# An antibody Fv against a Clostridium HipA N-terminal subdomain

The binder covers a mixed surface on a Clostridium protein containing HipA N-terminal subdomain 1. Basic side chains border a loop bearing leucines and a tryptophan, and acidic residues lie on a nearby helix and loop.

Target sequence: MIDKYVLMCRDVPVGDLVYDTNTRKFRFAKYDSIKDRKYLPLGMYTLENWNIDYQPTHDDIVFWLKDRVVPKERANIDDILRAMGLIDYDFWELCRRTRAMCMEDYFWLSKGEKYEEVHLRHLAEHNRINETPIPFEAIPYPS

Starting Fv: VH: EVQLVESGGGLIQPGGSLRLSCAASGFTFSDYAMSWVRQAPGKGLEWVSVILRSGNTYYADSVKGRFTISRDNSKNTLYLQMSSLRAEDTAVYYCARDLATPKVYWGQGTMVTVSS VL: DIQMTQSPFTLSASVGDRVTITCRASQSIDSLLNWYQQKPGKAPKLLIYAAMFLKSGVPSRFSGSESGTDFTLTISSLQPEDFATYYCQQIYPNTITFGQGTKVEIK

Modelled complex:
């Protein structure tokens, strides 16, 4: 089973992020139209590999995703999991629900939604944060 | 909460050595790139060095061969070993997490004065 | 190392003024340029990353733009809390470089 999202930076599609549920491996495939390194998220890319020719590994993608959701050690983690219908902590299931959004940047995962319809930064800027389908409680506080 | 606390600054004579420390808490220290940035009194910011998650290190030309960045992941501590100090090394030294990203966090700095 | 040339070094302005600060890179850096604000005795605060994206919580009067190797920070209507020193920062593989700084002072 393949679970596919489009990595977005604000309203710009960057590439396909794919999870294979059988192998439990992530893949990322950047679109050829992306020529500028600002669309390549650090975390998934590193300072020494921040270029359009680098292919993020499974471990690179896992690090980036884990950093975008509340940690397992959060004091109220059991309440957060229950609210989302989760029995066990699973960073990917949390990311699927939050679309890997965080308040520090404009990166997120789309399944066909538009930035202006769902992204917390856009909705907050327009006093529409209550319209979000995104479970804000699973997103870590900004640094 | 993320905290970065620099220490080890002080007064030192030219040619001397000094070791700065940055104690980190509130995040998984070994997962993050860590940097030193300095600022001479009344002057601008100058990046000094970075140590990446990989352990690879990079330095500004002004400090290559004289300064060594390192980390001890078991103590959640970043270090800057400074040697052959010069008057122009006088500055507040900041440590920073993820200096290159919007998730950057800065310490409050420690003062190093190099003077006779 | 990539050289960043920031101008002006000092700028006198009044509340309400439109303020423009420029950084020029010595070679192409794509859009990998950040803008920082620093007040005396404080650590720097990130305002803008990747030339144009606002850090969360930064007022919309701040904006960034680029043309080739020239990068611009604009404050559309200067507020009293905006009197500070501003730095550009670039990230090129394995190195990080700051501009010299622009002190924005009250006229």
């Amino acid at each position: 089973m393949i679970d596919k999202y489009v990595l977005m930076c604000r309203d710009v599609p960057v590439g396909d992020l794919v999870y294979d549920t059988n192998t439990r491996k992530f893949r990322f495939a950047k679109y050829d139209s992306i020529k500028d390194r600002k669309y390549l998220p650090l975390g998934m890319y590193t300072l020494e590999n921040w270029n359009i020719d680098y292919q993020p590994t499974h471990d690179d993608i896992v690090f980036w995703l884990k950093d975008r959701v509340v940690p397992k050690e959060r004091a109220n983690i059991d309440d957060i999991l229950r609210a989302m219908g989760l029995i066990d902590y699973d960073f990917w299931e949390l990311c699927r629900r939050t679309r890997a959004m965080c308040m520090e940047d404009y990166f997120w995962l789309s399944k066909g939604e538009k930035y202006e319809e769902v992204h917390l930064r856009h909705l907050a800027e327009h006093n529409r944060i209550n319209e979000t389908p995104i479970p804000f409680e699973a997103i870590p506080y900004p640094s | 909460e993320v905290q970065l606390v620099e220490s080890g600054g002080g007064l030192i004579q030219p040619g001397g050595s000094l070791r700065l420390s940055c104690a980190a808490s509130g995040f998984t220290f070994s997962d993050y790139a860590m940097s030193w940035v300095r600022q001479a009194p009344g002057k601008g910011l100058e990046w000094v060095s970075v140590i990446l998650r990989s352990g690879n290190t990079y330095y500004a030309d002004s400090v290559k061969g004289r300064f060594t960045i390192s980390r001890d992941n078991s103590k959640n501590t970043l270090y800057l070993q400074m040697s052959s100090l010069r008057a122009e090394d006088t500055a507040v030294y900041y440590c920073a997490r993820d200096l290159a990203t919007p998730k950057v966090y800065w310490g409050q700095g420690t003062m190093v004065t190099v003077s006779s | 190392d990539i050289q960043m040339t920031q101008s002006p070094f000092t700028l006198s302005a009044s509340v309400g003024d439109r303020v423009t600060i420029t950084c020029r890179a010595s070679q192409s850096i794509d859009s990998l340029l950040n803008w920082y604000q620093q007040k005396p005795g404080k650590a720097p605060k990130l305002l803008i990353y990747a030339a144009m994206f606002l850090k969360s919580g930064v007022p919309s009067r701040f904006s960034g733009s680029e043309s080739g190797t020239d990068f611009t920070l604009t404050i559309s209507s200067l507020q009293p809390e905006d009197f500070a020193t501003y730095y550009c920062q670039q990230i090129y593989p394995n190195t990080i470089t700051f501009g010299q700084g622009t002190k924005v002072e009250i006229k």

All structures here are computed, and every verdict reflects a prediction, with no affinity measured. Binder residues carry HC (heavy chain) or LC (light chain), and unprefixed residues belong to the target. Numbering runs sequentially along each chain, without an antibody numbering scheme. Each step is compared with the template, the best design so far.

## The CDR1 loops and the L47 and E48 patch

Step 1, HC D31G + LC L32I, is predicted to bind more tightly and becomes the template. Glycine gives up most of the packing on F63. The isoleucine keeps the leucine's contacts with R37 and W50 but leaves K38, which LC M52 now packs against. HC R53 also gains a salt bridge to D60. Neither mutation is tested alone, so the credit cannot be divided.

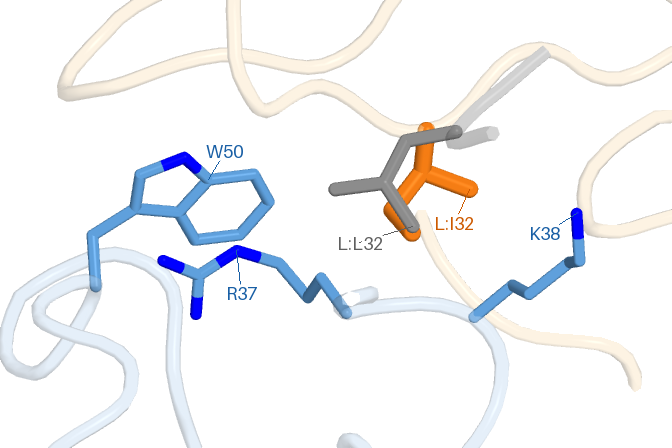
LC L32I beside R37, K38 and W50, with the old side chain gray, the new one orange and target residues blue. The close-ups each come from a single predicted structure, whose polar contacts are dashed; the text counts only contacts that most of the models share.

Step 2, HC N56Y + HC A100L + LC N94L, scores below the template. HC L100 reaches L47, but HC Y56 loses the asparagine's hydrogen bond to E48, and LC L94 only grazes the target. HC K103 also loses its salt bridge to E104. The added hydrophobic contact probably fails to repay the lost polar ones.

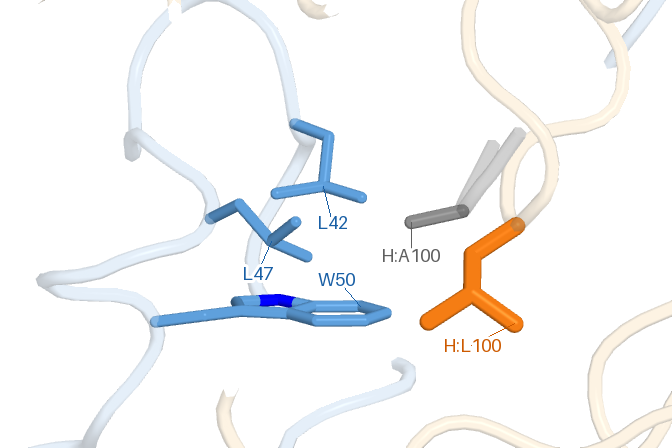
HC A100L with target residues L42, L47 and W50.

## Around F63 and the D105 loop

Step 3, HC R53T + LC Y49F, is predicted to bind more weakly. The arginine bonds to the G43 backbone, pairs with D60 and packs on F63, whereas the short threonine holds no steady contact. LC F49 still lies against D105 but lacks the hydroxyl that bonds to the Y106 backbone. Either loss could matter.

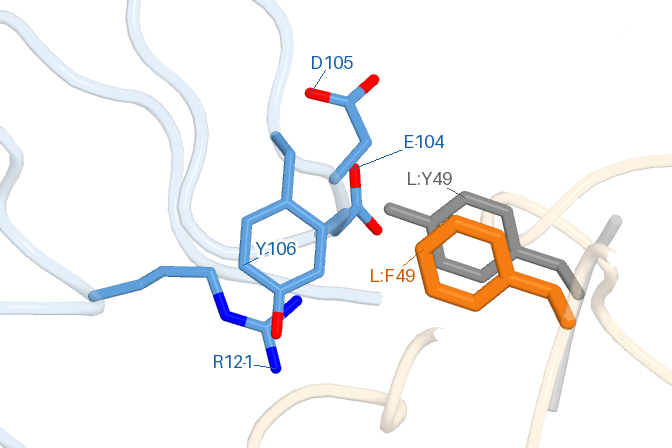
LC Y49F with target residues E104, D105, Y106 and R121.

In step 4, HC R53Y + LC I91V is predicted to be strongly deleterious. The tyrosine rests on T46 and replaces none of the arginine's interactions. LC V91 keeps the W50 contact and adds a backbone hydrogen bond to R37, which makes the missing arginine the likelier cause. LC M52 and LC F53 also lose their packing on K38.

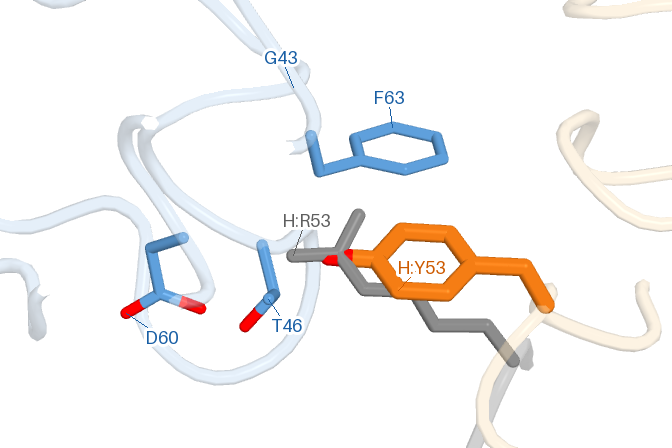
HC R53Y with target residues G43, T46, D60 and F63.

Step 5, LC Y49R + LC K55R + LC Y92R, scores about level with the template and is not kept. LC R49 trades the tyrosine's contacts with D105 and Y106 for hydrogen bonds to the K38 and L40 backbones and packing on F107, perhaps an even exchange. The other mutated positions touch the target only lightly, before and after.

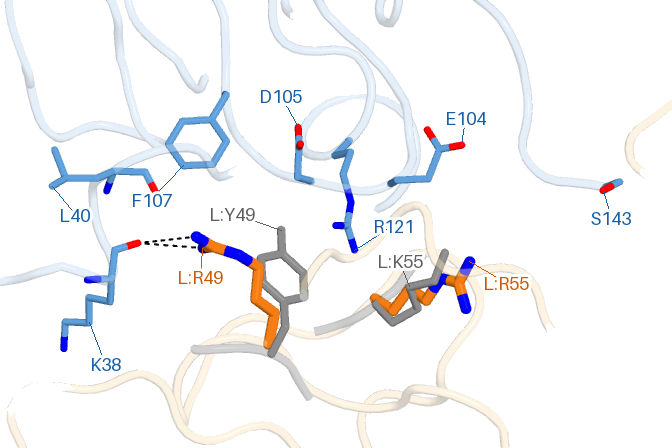
LC Y49R and LC K55R with target residues K38, L40, E104, D105, F107, R121 and S143.

## The W50 patch and the acidic face

With LC I32Q + LC M52Y, step 6 is far less likely to bind, by the model. Glutamine puts a polar amide beside W50 and shifts from R37 to K38, while the tyrosine loses most of the methionine's contact with K38. The HC K103 salt bridge to E104 disappears too. Both new side chains may fit this surface poorly.

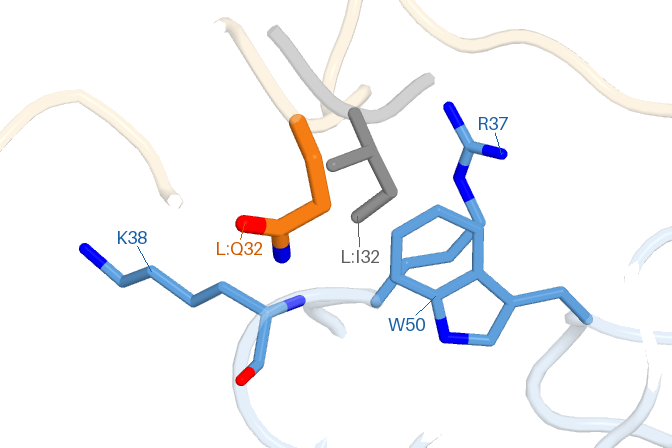
LC I32Q with target residues R37, K38 and W50.

Step 7, HC K103N alone, scores far below the template. The lysine forms salt bridges with D67 and E104 and a hydrogen bond to the D67 backbone. With asparagine, the model cannot place the binder reliably. A long, positive side chain appears necessary to span these acids.

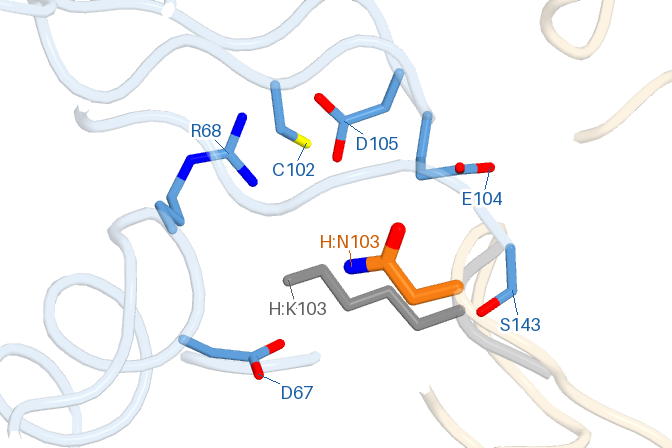
HC K103N with target residues D67, R68, C102, E104, D105 and S143.

Step 8, HC P102K + LC D30F + LC Y49F, is predicted to be highly deleterious. The binder's placement is again uncertain, so no new contacts can be read. The mutations remove a proline that may brace CDR-H3 near E104 and D105, the LC D30 salt bridge to R37, and the hydroxyl that bonds to Y106. Their effects cannot be separated.

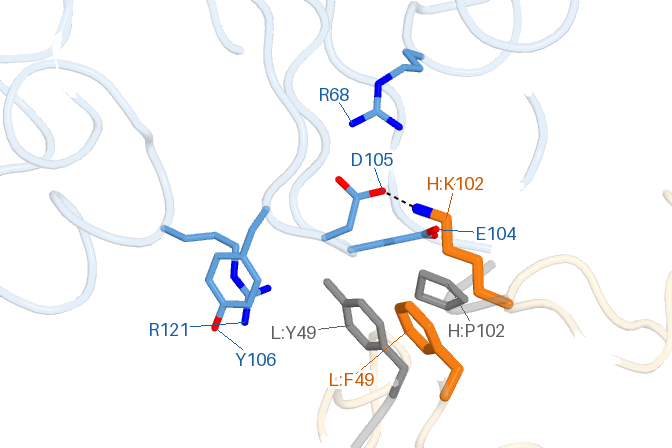
HC P102K and LC Y49F with target residues R68, E104, D105, Y106 and R121.

## Target contacts of the CDR2 loops and their neighbors

Step 9, HC G31L + HC R53T + HC Y58L, is predicted to bind much more weakly. HC L31 and HC T53 both pack on F63, but the arginine's bonds to G43 and D60 are gone, and HC L58 loses the tyrosine's light contact with E48. HC K103 also loses its salt bridge to E104. Covering F63 seems a poor substitute for these polar interactions.

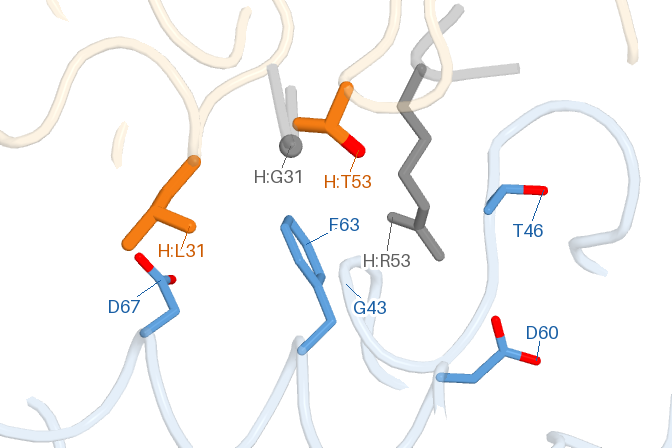
HC R53T and HC G31L with target residues G43, T46, D60, F63 and D67.

Step 10, LC M52E, is predicted to be beneficial and gives the new template. Methionine only packs against K38, whereas glutamate keeps that packing and forms salt bridges with K38 and R10. LC E66 loses its own bridge to K38. As the only mutation, the glutamate earns the credit, probably by matching the local positive charge.

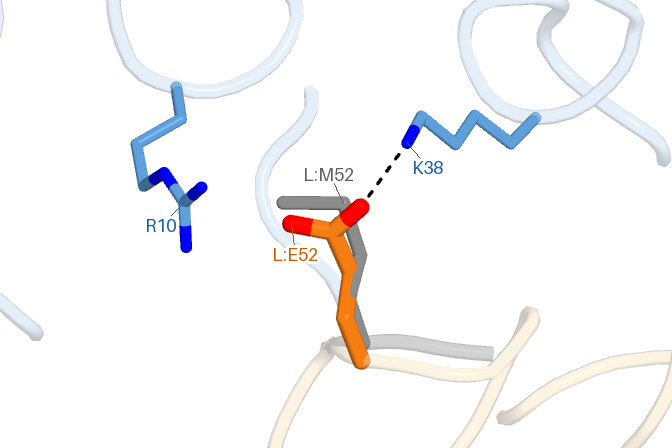
LC M52E with target residues R10 and K38.

In step 11, HC D98E is predicted to be neutral, and the template stays. The aspartate has no stable target contact, and the longer glutamate merely brushes L42. Elsewhere, gains such as an LC S31 hydrogen bond to D36 come with losses such as LC E52 packing on K38.

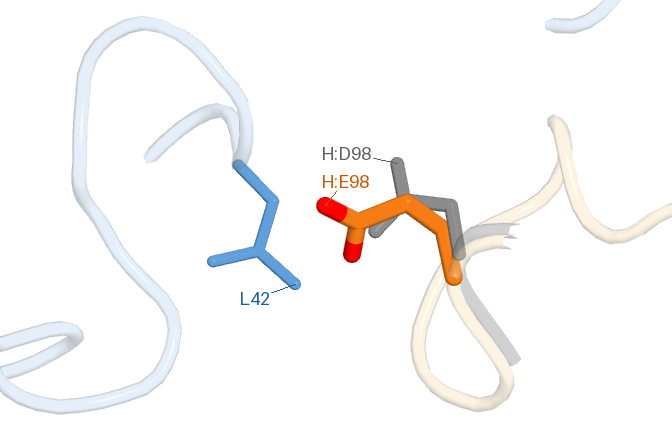
HC D98E with target residue L42.

Step 12, HC G31D + HC L52Y + LC I91L, scores above the template and replaces it. HC D31 returns and again packs on F63, so the glycine from step 1 is not essential. HC Y52 covers L47 and E48 as the leucine does, and LC L91 stays on W50. A closer fit is plausible, but the largely unchanged partners do not explain the gain or single out a mutation.

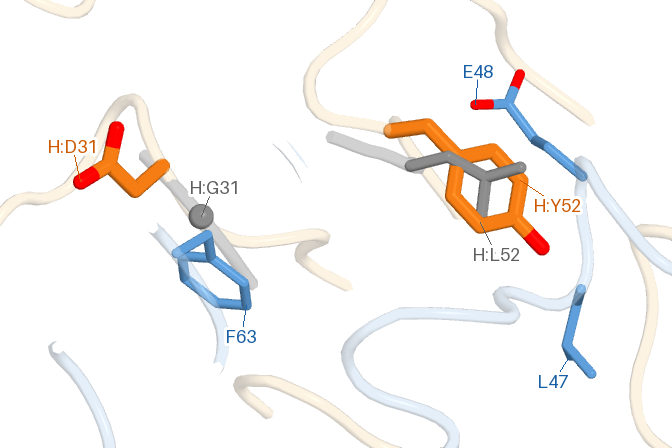
HC L52Y and HC G31D with target residues L47, E48 and F63.

## CDR-L1 and the R37 helix

Step 13, LC D30M + LC S31R + LC A50P, is much less likely to bind, by the model. Methionine removes a like-charge clash with D36, but also the salt bridge and most of the packing on R37. Like the serine before it, LC R31 finds no steady partner. LC P50 adds W50 to the alanine's K38 contact, though proline may strain the loop.

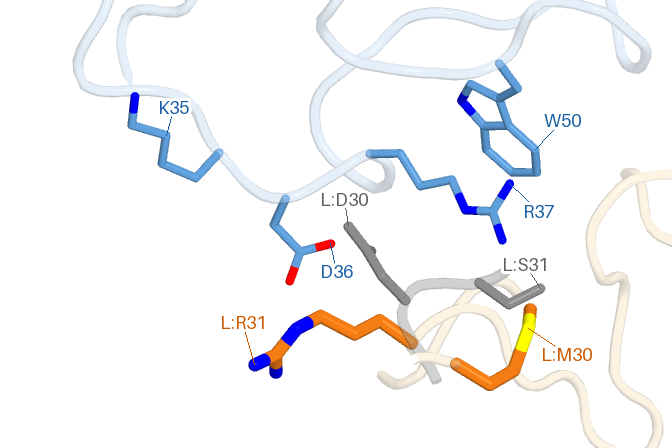
LC D30M and LC S31R with target residues K35, D36, R37 and W50.

Step 14, HC A100I + LC D30N, scores well below the template. HC I100 reaches L47, where the alanine has no stable contact. LC N30 resembles aspartate in shape and makes a backbone hydrogen bond to R37, but cannot form the salt bridge. The lost charge is a plausible cause, although the added heavy-chain bulk may contribute.

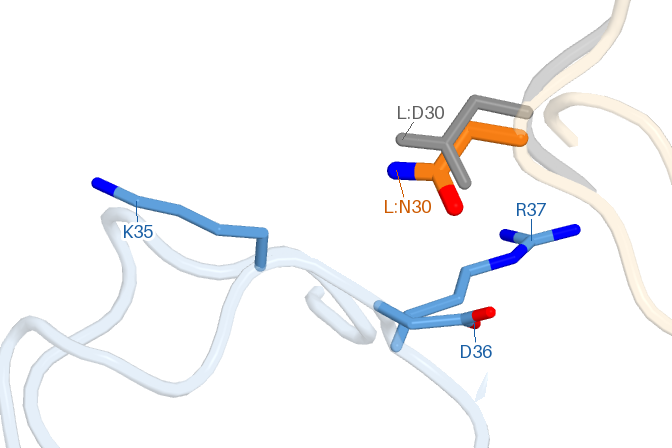
LC D30N with target residues K35, D36 and R37.

Step 15, HC K103H + LC D30V, is predicted to bind far more weakly. Valine gives up the R37 salt bridge and hardly reaches that residue. HC K103 only grazes D67 and E104 in this template, and the shorter, mostly neutral histidine retains just a slight E104 contact. New salt bridges from LC K55 to E104 and LC E66 to K38 apparently do not compensate.

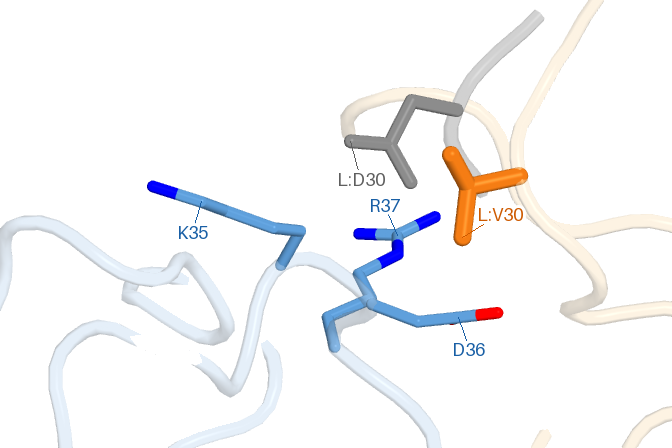
LC D30V with target residues K35, D36 and R37.

## What the target wants

The best design comes from step 12 and carries HC L52Y + LC L32I + LC M52E + LC I91L. It scores far above the starting Fv, with a confidently modelled interface.

Final Fv: VH: EVQLVESGGGLIQPGGSLRLSCAASGFTFSDYAMSWVRQAPGKGLEWVSVIYRSGNTYYADSVKGRFTISRDNSKNTLYLQMSSLRAEDTAVYYCARDLATPKVYWGQGTMVTVSS VL: DIQMTQSPFTLSASVGDRVTITCRASQSIDSILNWYQQKPGKAPKLLIYAAEFLKSGVPSRFSGSESGTDFTLTISSLQPEDFATYYCQQLYPNTITFGQGTKVEIK

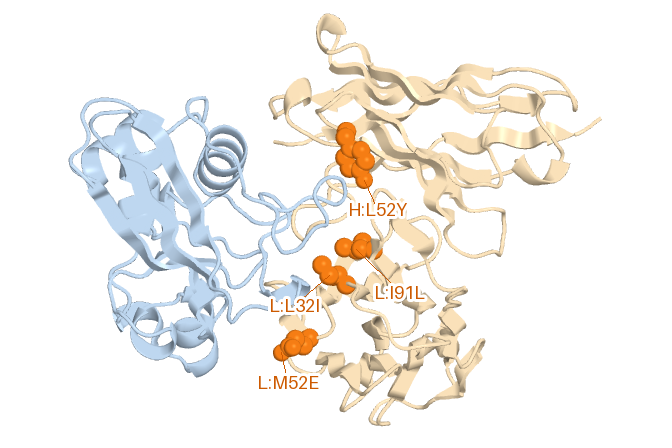
The final complex, with the target pale blue, the binder pale orange and side chains that differ from the start shown as orange spheres.

The predictions favor acids facing the basic patch: LC E52 at K38 and LC D30 at R37. The glutamate's benefit is shown in isolation. Every design lacking the aspartate falls sharply, though always with other mutations present.

The favored design packs aliphatic LC I32 and LC L91 on W50, aromatic HC Y52 on L47 and E48, and LC F53 on C9, K38 and Y106. HC D31 rests on F63 and HC T101 on L42, while the small polar HC S54 and HC N56 hydrogen-bond to E48.

The predictions also favor keeping long, basic HC K103 and HC R53, although neither is among the final model's main contacts. The evidence is direct for the lysine and comes from combined mutations for the arginine. The main thing to avoid is trading these charged or hydrogen-bonding side chains for neutral bulk. Larger residues at HC 100 reach L47 but appear only in lower-scoring designs.